# Design review: a 66-residue minibinder against a coiled-coil protein of phage origin

The target is a coiled-coil protein from phage origin, and the sequence shown may be one domain of it.

Target sequence: MSEEKGILSRITESLSGVGGAIKGAVGAAREIQNLTVDYAVKEKTHTLLDKLMDVQMQQMSLQELLIAAKEKIVELENEKVKQENWAAEAASYELYQPMRGTLVYRSKLSADTDQSPVYICPNCYEQKRKSILQAEGLVIKPGLGRAVNMVCSHCRASYLFNRNALEARLPAEDENPGKAITDYDPYNQ

Starting binder sequence: MSRRFRRLLDDIEEDLEQLERSYSRVRRRLRDSSDEAKEVIREALKEQLEKMSDIQSEINRLKREP

Co-folded model of the target and the binder:
């Protein structure tokens, strides 16, 4: 929990009567000004009033500082929550090499699930943003066979996947990602 | 110095004592913080307490006047 936010709330409570006390003191000093006809006393009490009004002005500035500090603490707490939420989300993904020279993030799936992996754009991942890669075309290259072009809709980066890497469930099927895609033998390579 | 004049000075002193207690309490709560934003607030409170010490000195002078 935020100790900083609790401290500022207690500070606000501690200062709740300050505005009234300052106003009372200024009022009393103004009344003194109206009571006296002695110029020397009047001058000294005018100095007192000026100093009290300066304290009143500074109290207003202090209230503004407290408001700004509370807003900054909320902002920092929100950023910390975003970091913790991203850290938790990011932990469900692992680095994956769908083709030689290409790295993306892949969802960690238990061996008990039938769900297909979800692939995450590494550029957005480094920006602490979840962006799921979408298949947008088949690519045929000499020596590579069939590959799927996986594209991030947010940053528009594209990544080539071996077709076998896209069809893999768990664990990774091929420790040699540059190997050509072959039908019905994705695990031996 | 009239009775009313003296009572008004006493009222101001009472208000200053309340202010001093409030500002000092806040300043103490901020002393354990290393946050730069809280340092600005702590310094502003120090300045307020110094101004209030000056005001108390003015009140003391006024009370000594015949």
């Amino acid at each position: 929990m935020s100790e900083e936010k609790g401290i500022l709330s207690r500070i606000t409570e501690s200062l709740s009567g300050v505005g009234g006390a300052i106003k009372g003191a200024v009022g009393a000093a103004r009344e003194i000004q109206n009571l006296t006809v002695d110029y020397a006393v009047k001058e000294k009490t005018h100095t007192l009033l000026d100093k009290l009004m300066d304290v009143q002005m500074q109290q207003m500035s202090l209230q503004e500082l407290l408001i700004a500090a509370k807003e900054k603490i909320v902002e920092l707490e929100n950023e910390k929550v975003k970091q913790e939420n991203w850290a938790a989300e990011a932990a469900s993904y692992e680095l994956y090499q769908p083709m030689r020279g290409t790295l993306v993030y892949r969802s960690k799936l238990s061996a008990d699930t039938d769900q297909s992996p979800v692939y995450i754009c590494p550029n957005c991942y480094e920006q602490k943003r979840k962006s799921i890669l979408q298949a947008e075309g088949l690519v045929i290259k000499p020596g590579l066979g069939r590959a799927v072009n996986m594209v991030c809709s947010h940053c528009r980066a594209s990544y080539l996947f071996n077709r076998n890497a896209l069809e893999a469930r768990l664990p990774a099927e091929d420790e040699n990602p540059g190997k050509a895609i072959t039908d019905y033998d994705p695990y031996n390579q | 110095m009239s009775r009313r004049f003296r009572r008004l000075l006493d009222d101001i002193e009472e208000d200053l004592e309340q202010l001093e207690r409030s500002y000092s309490r806040v300043r103490r709560r901020l002393r354990d913080s290393s946050d730069e934003a809280k340092e600005v607030i702590r310094e502003a409170l120090k300045e307020q307490l110094e101004k209030m010490s000056d005001i108390q000195s003015e009140i003391n002078r006024l009370k000594r006047e015949p």

The structures and the binding outcomes below all came from computation; none was measured.

## Trial 1: L19Y + R29D + K51H

The first trial combined L19Y, R29D and K51H, and computed binding went down sharply, so the starting design remained the running best. In that design, the binder's Leu19, on helix 1, lay against the target's Val18, Ala21 and Ile22. Arg29, further along the same helix, sat near the target's Arg10, a pairing of like charges. Lys51, on helix 2, formed a salt bridge with the target's Asp54 and touched Val55 and Gln58. The model could not place the variant with confidence, so its new contacts are unknown. One possible reason is that Tyr, larger than Leu and carrying a polar hydroxyl, fitted poorly against Val18, Ala21 and Ile22.

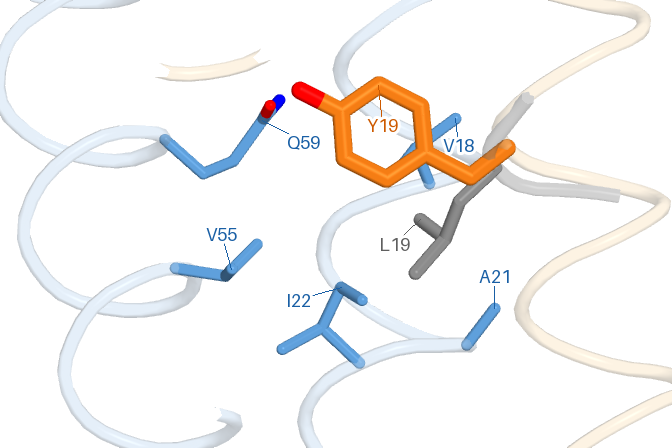
Close-up of L19Y, with the old side chain in gray, the new one in orange and the target's Val18, Ala21, Ile22, Val55 and Gln59 in blue. Dashes in these pictures mark polar contacts in a single prediction; the description keeps to bonds found in a majority of the models.

## Trial 2: R4S + L19I + Y23V

R4S, L19I and Y23V were made together on the starting design, and the trio was predicted to be very harmful; the running best stood. All three positions are on the binder's helix 1. Arg4 had paired its charge with the target's Glu31 and rested on Leu35. Leu19 had its place against Val18, Ala21 and Ile22, while Tyr23 covered Leu15, Val18 and Gln59 and hydrogen-bonded to Gln59. No trustworthy placement emerged for the new side chains. Ser carries no charge, so losing the partner for Glu31 may have contributed, though the trial cannot separate that from the other two swaps.

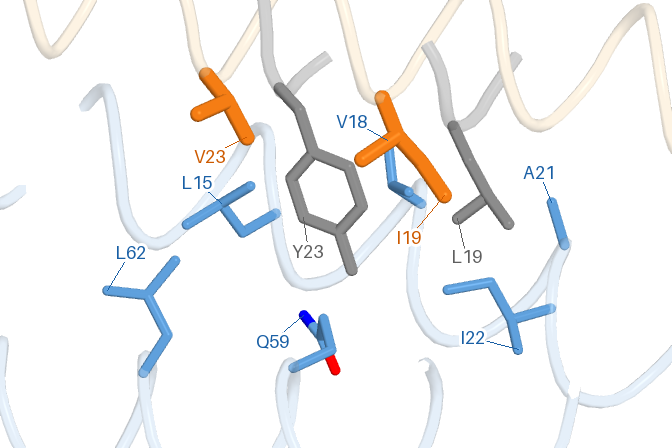
Close-up of L19I and Y23V, with the target's Leu15, Val18, Ala21, Ile22, Gln59 and Leu62.

## Trial 3: R4W + A44T + L45E

With R4W, A44T and L45E in place, predicted affinity fell a long way, and the starting design was kept. Arg4 again gave up its salt bridge with the target's Glu31 and its contact with Leu35. On helix 2, the binder's Ala44 had only grazed the target's Leu62 and Leu65, and its neighbor Leu45 had packed against Leu62. The variant's position on the target was too uncertain to read. A plausible contributor is L45E, which would put a negative charge where a nonpolar side chain had met a leucine.

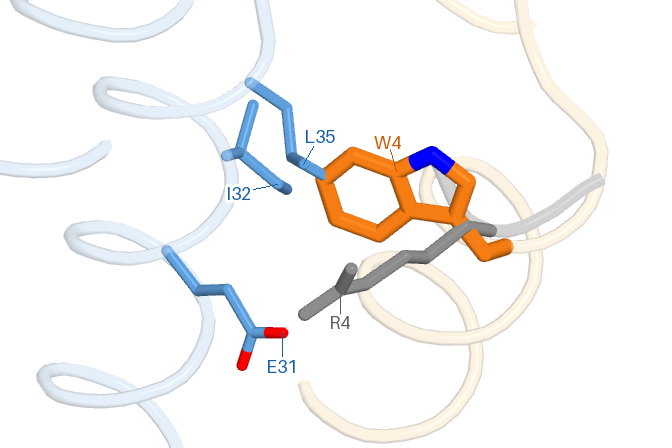
Close-up of R4W, the variant laid onto the earlier design's pose, with the target's Glu31, Ile32 and Leu35.

## Trial 4: A37I + Q48L + E65M

The swaps here were A37I, Q48L and E65M, and computed binding went up; this variant became the running best. Ala37, at the start of the binder's helix 2, had made no steady contact with the target, whereas Ile37 reached Ala69. Gln48 had hydrogen-bonded through its side chain to the backbone of the target's Val55 and lain on Gln58. Leu48 dropped that bond but packed on both residues. Near the binder's end, Glu65 gave up a salt bridge with the target's Lys44, and Met65 lay across Ala40, Val41 and Lys44 instead. Elsewhere, Lys38 gained contact with Ile7 and Leu45 lost Leu62. The added nonpolar contact probably outweighed the lost polar links, but the three swaps share the credit.

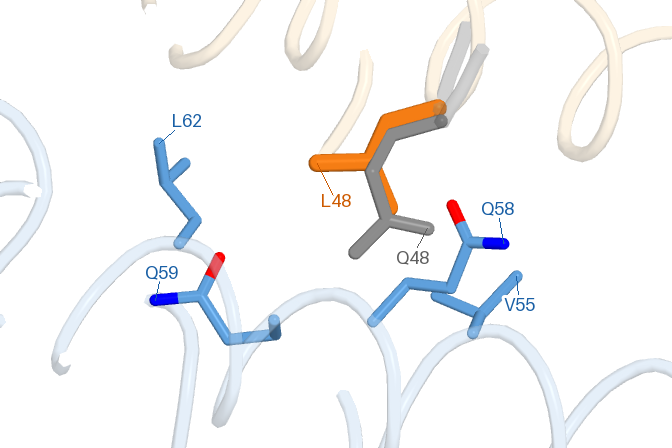
Close-up of Q48L, with the target's Val55, Gln58, Gln59 and Leu62.

## Trial 5: D15E + R29Y + A44R

Made on the new running best, D15E, R29Y and A44R were together expected to hurt binding badly, and they were not carried forward. The binder's Asp15, on helix 1, had touched the target's Ala21 and hydrogen-bonded through its side chain to the backbone of Ala25. Arg29 had by now formed a hydrogen bond with Ser14. Ala44 made only light contact with Leu62. The variant had no reliable modelled position, so none of the replacements can be followed. A44R may have mattered, since it would set a long, charged side chain beside a leucine where a small one had been.

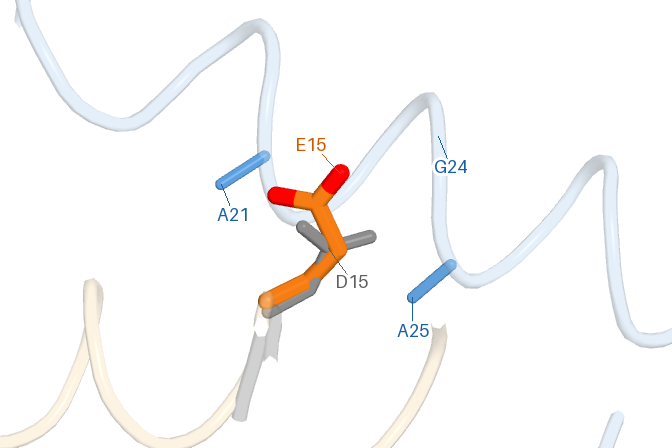
Close-up of D15E, with the target's Ala21, Gly24 and Ala25.

## Trial 6: V26M + L48I + E58R

V26M, L48I and E58R came next, and the computed result was a large drop in affinity that left the running best in place. Val26, on the binder's helix 1, had packed on the target's Ile11 and Leu15. Leu48 had covered Val55 and Gln58. Glu58, late in helix 2, had rested against Thr47 and Lys51. Again the prediction gave no dependable view of the altered interface. E58R would bring a positive charge close to the target's Lys51, and that repulsion is a likely, though untested, part of the loss.

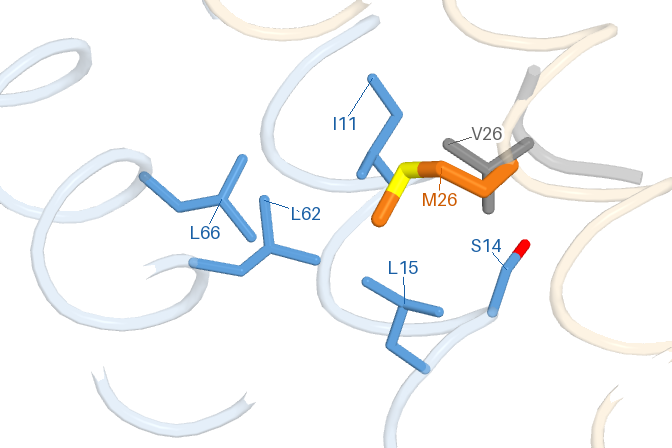
Close-up of V26M, the variant laid onto the earlier design's pose, with the target's Ile11, Ser14, Leu15, Leu62 and Leu66.

## Trial 7: F5L + Y23E + L30F

The combination of F5L, Y23E and L30F was predicted to be strongly harmful, and the running best did not change. All three sites lie on the binder's helix 1. Phe5 had packed on the target's Ile32 and Val41, and Leu30 on Ile11. Tyr23 had kept its contacts with Leu15, Val18 and Gln59, along with the hydrogen bond to Gln59. The model gave no clear placement afterward. Y23E probably contributed, because it replaces an aromatic ring with a negative charge next to Leu15 and Val18.

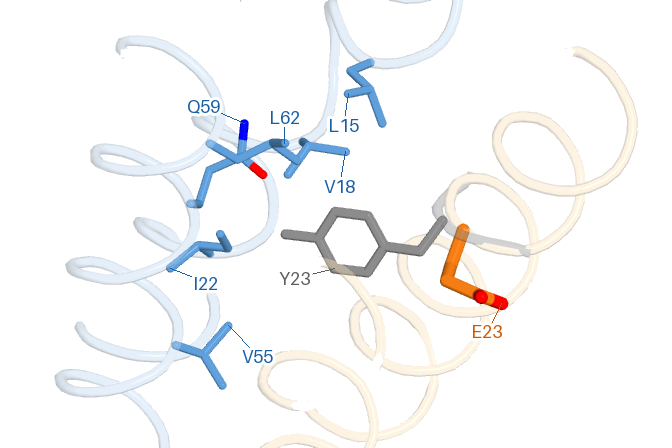
Close-up of Y23E, the variant laid onto the earlier design's pose, with the target's Leu15, Val18, Ile22, Val55, Gln59 and Leu62.

## Trial 8: L8S + K38I + L48M

L8S, K38I and L48M were swapped in together, and predicted affinity fell heavily; the running best was retained. This time the new contacts could be read. On helix 1, the binder's Leu8 had covered the target's Ala28, Glu31 and Ile32, but Ser8 kept only Ile32. On helix 2, residue 38 moved from Ile7 to Leu8, and residue 48 traded Val55 for Gln59 while holding Gln58. Asp15 also lost its contact with Ala21. The small, polar Ser at position 8 offers less nonpolar surface than Leu, which may explain part of the fall.

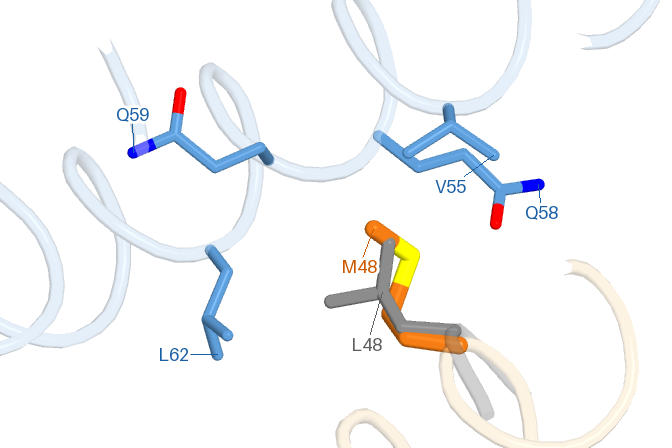
Close-up of L48M, with the target's Val55, Gln58, Gln59 and Leu62.

## Trial 9: I12M + D15A + K51R

This trial joined I12M, D15A and K51R, and computed binding went down by a large margin, so nothing was carried forward. The binder's Ile12 had sat on the target's Ala25, Ala28 and Ala29; Met12 lost Ala25 and reached Leu48. Ala15 still touched Ala21 but lost the hydrogen bond to the backbone of Ala25. Arg51 gave up the salt bridge with Asp54 for a hydrogen bond to Gln58. Glu47 gained a hydrogen bond to Gln58, Ile55 met Leu48, and Leu62 exchanged Leu48 for Val41. The longer Met may suit the alanine-lined site less well than Ile, but the gains and losses do not fully explain so large a drop.

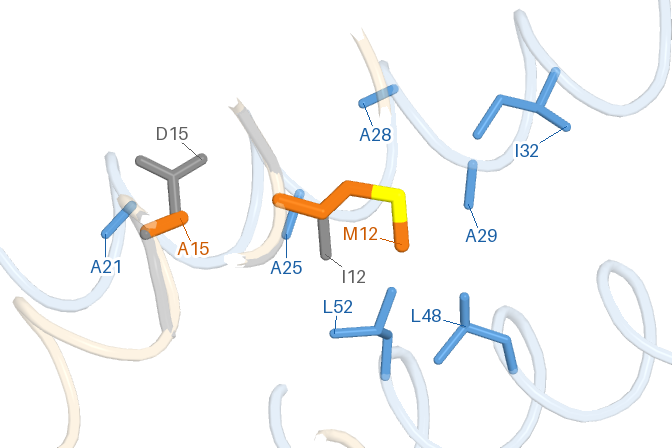
Close-up of I12M and D15A, with the target's Ala21, Ala25, Ala28, Ala29, Ile32, Leu48 and Leu52.

## Trial 10: R4F + Y23T + L48H

R4F, Y23T and L48H together were expected to hurt binding severely, and the running best held. The swaps removed Arg4's salt bridge with the target's Glu31, Tyr23's hold on Leu15, Val18 and Gln59, and Leu48's packing on Val55 and Gln58. What replaced those contacts is unclear, as the variant could not be positioned with confidence. Thr is much smaller than Tyr and has no aromatic ring, so it probably covered less of the target at position 23.

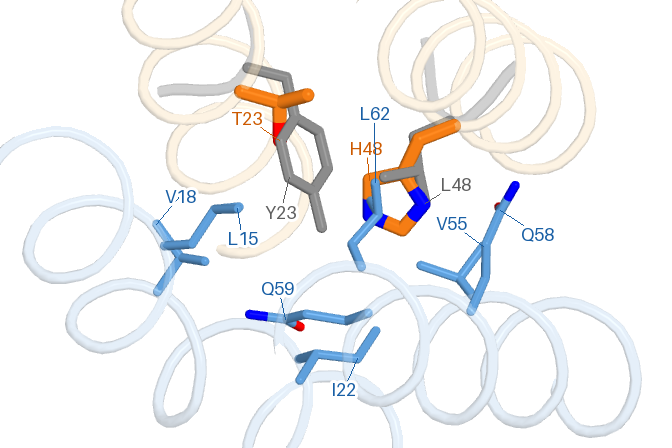
Close-up of L48H and Y23T, with the target's Leu15, Val18, Ile22, Val55, Gln58, Gln59 and Leu62.

## Trial 11: S22W + K38W + L45M

S22W, K38W and L45M were tried as a set, and the set was predicted to be very harmful; the running best remained. Ser22, on the binder's helix 1, had only brushed Ser14, Leu15 and Val18 of the target. Trp22 packed on Val18, Gln59 and Leu62 and hydrogen-bonded to the backbone of Ser14. Trp38 lost Lys38's contact with Ile7, while Met45 gained a firmer one with Leu62. Asp15 picked up Ala25, and Glu47 a hydrogen bond to Gln58. Against that, Leu19 lost Ala21, and Tyr23 lost Leu15 and Val18. The bulky Trp22 may have crowded out its neighbor Tyr23.

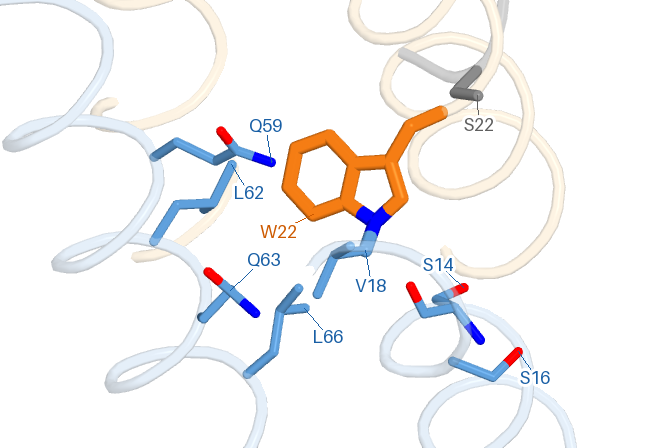
Close-up of S22W, with the target's Ser14, Ser16, Val18, Gln59, Leu62, Gln63 and Leu66.

## Trial 12: F5V + R29Y + M52L

For F5V, R29Y and M52L, predicted affinity rose, and the variant became the running best. On helix 1, the binder's Val5 kept Phe5's contact with the target's Ile32 but not the one with Val41, which Leu62 picked up from helix 2. Tyr29 exchanged Arg29's hydrogen bond with Ser14 for packing on Arg10. Leu52, on helix 2, stayed on Val55 as Met52 had, and Asp15 added Ala25. Replacing Arg29 with an uncharged side chain probably eased repulsion from Arg10. R29Y had also been part of a losing set in Trial 5, so its effect appears to depend on its company.

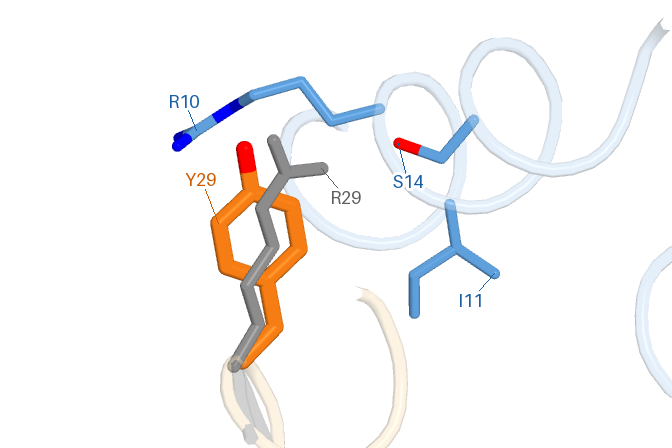
Close-up of R29Y, with the target's Arg10, Ile11 and Ser14.

## Trial 13: L9I + I12Y + L62M

L9I, I12Y and L62M were added to the new running best, and computed binding went down steeply, so they were dropped. The binder shifted on the target. Ile9 lost Leu9's contact with Ile32. Tyr12 left Ala25, Ala28 and Ala29 for Ile11, Leu62 and Leu65, and Met62 left Val41, Lys44 and Leu48 for Ile7 and Leu8. Leu8 lost Ala28, and Lys51 lost Asp54 altogether, salt bridge included. Tyr is probably too large for the place Ile12 held beside the alanines, which may have helped push the binder out of position.

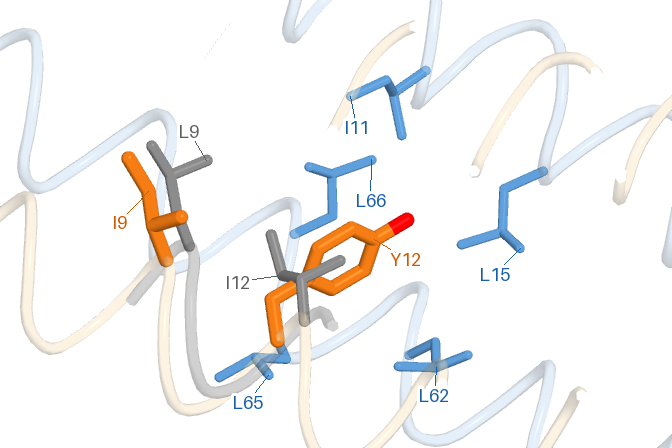
Close-up of I12Y and L9I, the old binder laid onto the new pose, with the target's Ile11, Leu15, Leu62, Leu65 and Leu66.

## Trial 14: L9F + E47R + K51E

L9F, E47R and K51E were predicted to be harmless as a group: computed binding hardly moved, and the running best stayed as it was. The binder's Phe9 kept Leu9's place on the target's Ile32, and residue 47 still only skimmed Gln58. Glu51 lost the salt bridge and sat near Asp54, a like charge, yet it held on to Asp54 and Val55 and hydrogen-bonded to Gln58. Val5 gained Leu35 and Ile55 gained Leu48. These added contacts may have offset the unfavorable charge at position 51.

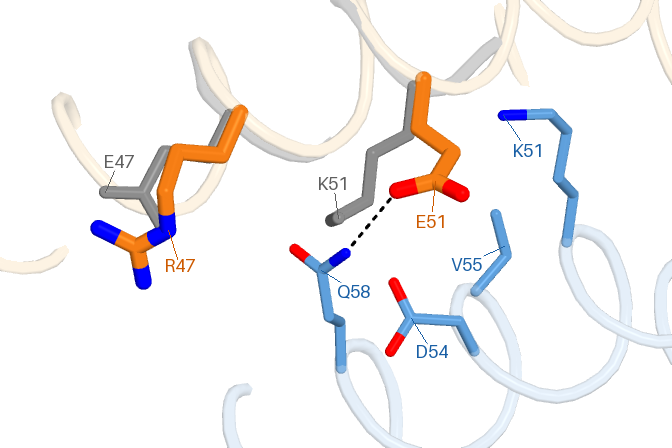
Close-up of K51E and E47R, with the target's Lys51, Asp54, Val55 and Gln58.

## Trial 15: D15S + Y29I + E47D

Swapping in D15S, Y29I and E47D left predicted affinity about level, and the running best was not replaced. The binder's Ser15 kept Ala21 but lost Ala25, including the hydrogen bond to its backbone. Ile29 packed on the target's Arg10 as Tyr29 had, and Asp47 touched Gln58 as lightly as Glu47. Arg25 gained Ser14 and Ile41 gained Leu62, while Leu19 lost Ala21 and Ile37 lost Ala69. Ile29 is uncharged, like Tyr29, which may be why Arg10 accepted either.

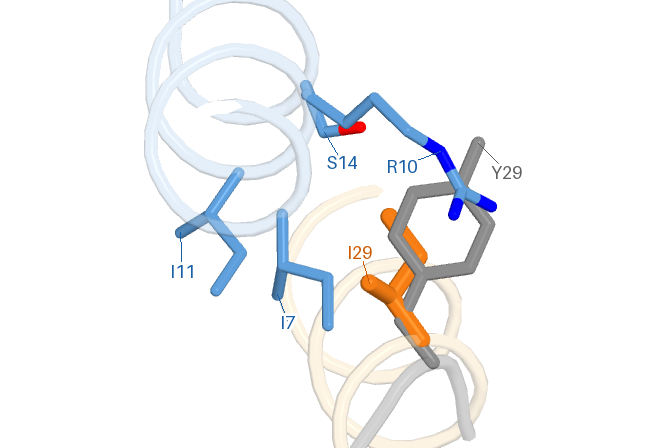
Close-up of Y29I, with the target's Ile7, Arg10, Ile11 and Ser14.

## The final design

The overall best is the variant from Trial 12. It carries F5V, R29Y, A37I, Q48L, M52L and E65M, and its predicted affinity is far higher than that of the starting design.

Final binder sequence: MSRRVRRLLDDIEEDLEQLERSYSRVRRYLRDSSDEIKEVIREALKELLEKLSDIQSEINRLKRMP

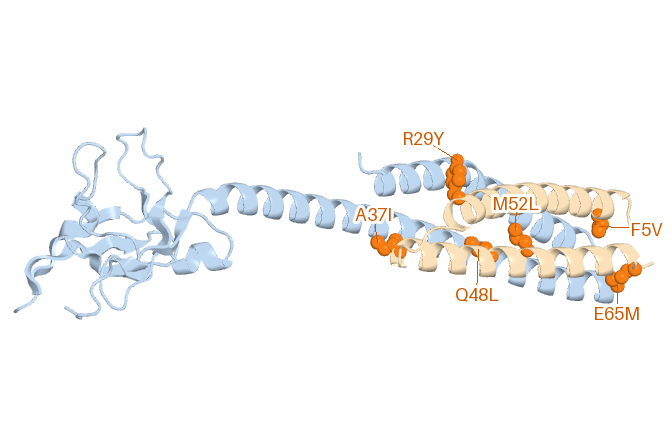
The whole final complex, with the target in pale blue, the binder in pale orange and the side chains that differ from the start as orange spheres.

## What this target wants from a binder

Swaps were always made in threes, so these lessons describe what the predictions favor, not proven effects of single residues.

On helix 1, they favor nonpolar side chains of moderate size: Leu8 and Ile12 near the target's Ala28, Leu19 on Val18, Ala21 and Ile22, and Val26 on Ile11 and Leu15. Every set that altered one of these four lost heavily. So did every set that replaced Tyr23, which supplies both a ring and a hydrogen bond to Gln59, or Arg4, whose positive charge meets Glu31.

On helix 2 and just past it, nonpolar side chains are favored at 37, 48, 52 and 65, facing Ala69, Val55, Gln58 and the stretch from Ala40 to Lys44. Leu is the best supported choice at 48, since sets with Ile, Met or His there all fell.

Some positions look forgiving. Position 29 accepted Tyr or Ile beside Arg10, and position 47 barely matters in the contacts. Sets with Ser15 or Glu51 held level, so neither Asp15's hydrogen bond nor Lys51's salt bridge appears indispensable, although other swaps there sat in losing sets.

The predictions advise against charge next to the target's leucines, large side chains at 12 or 22, and positive charge near Arg10 or Lys51.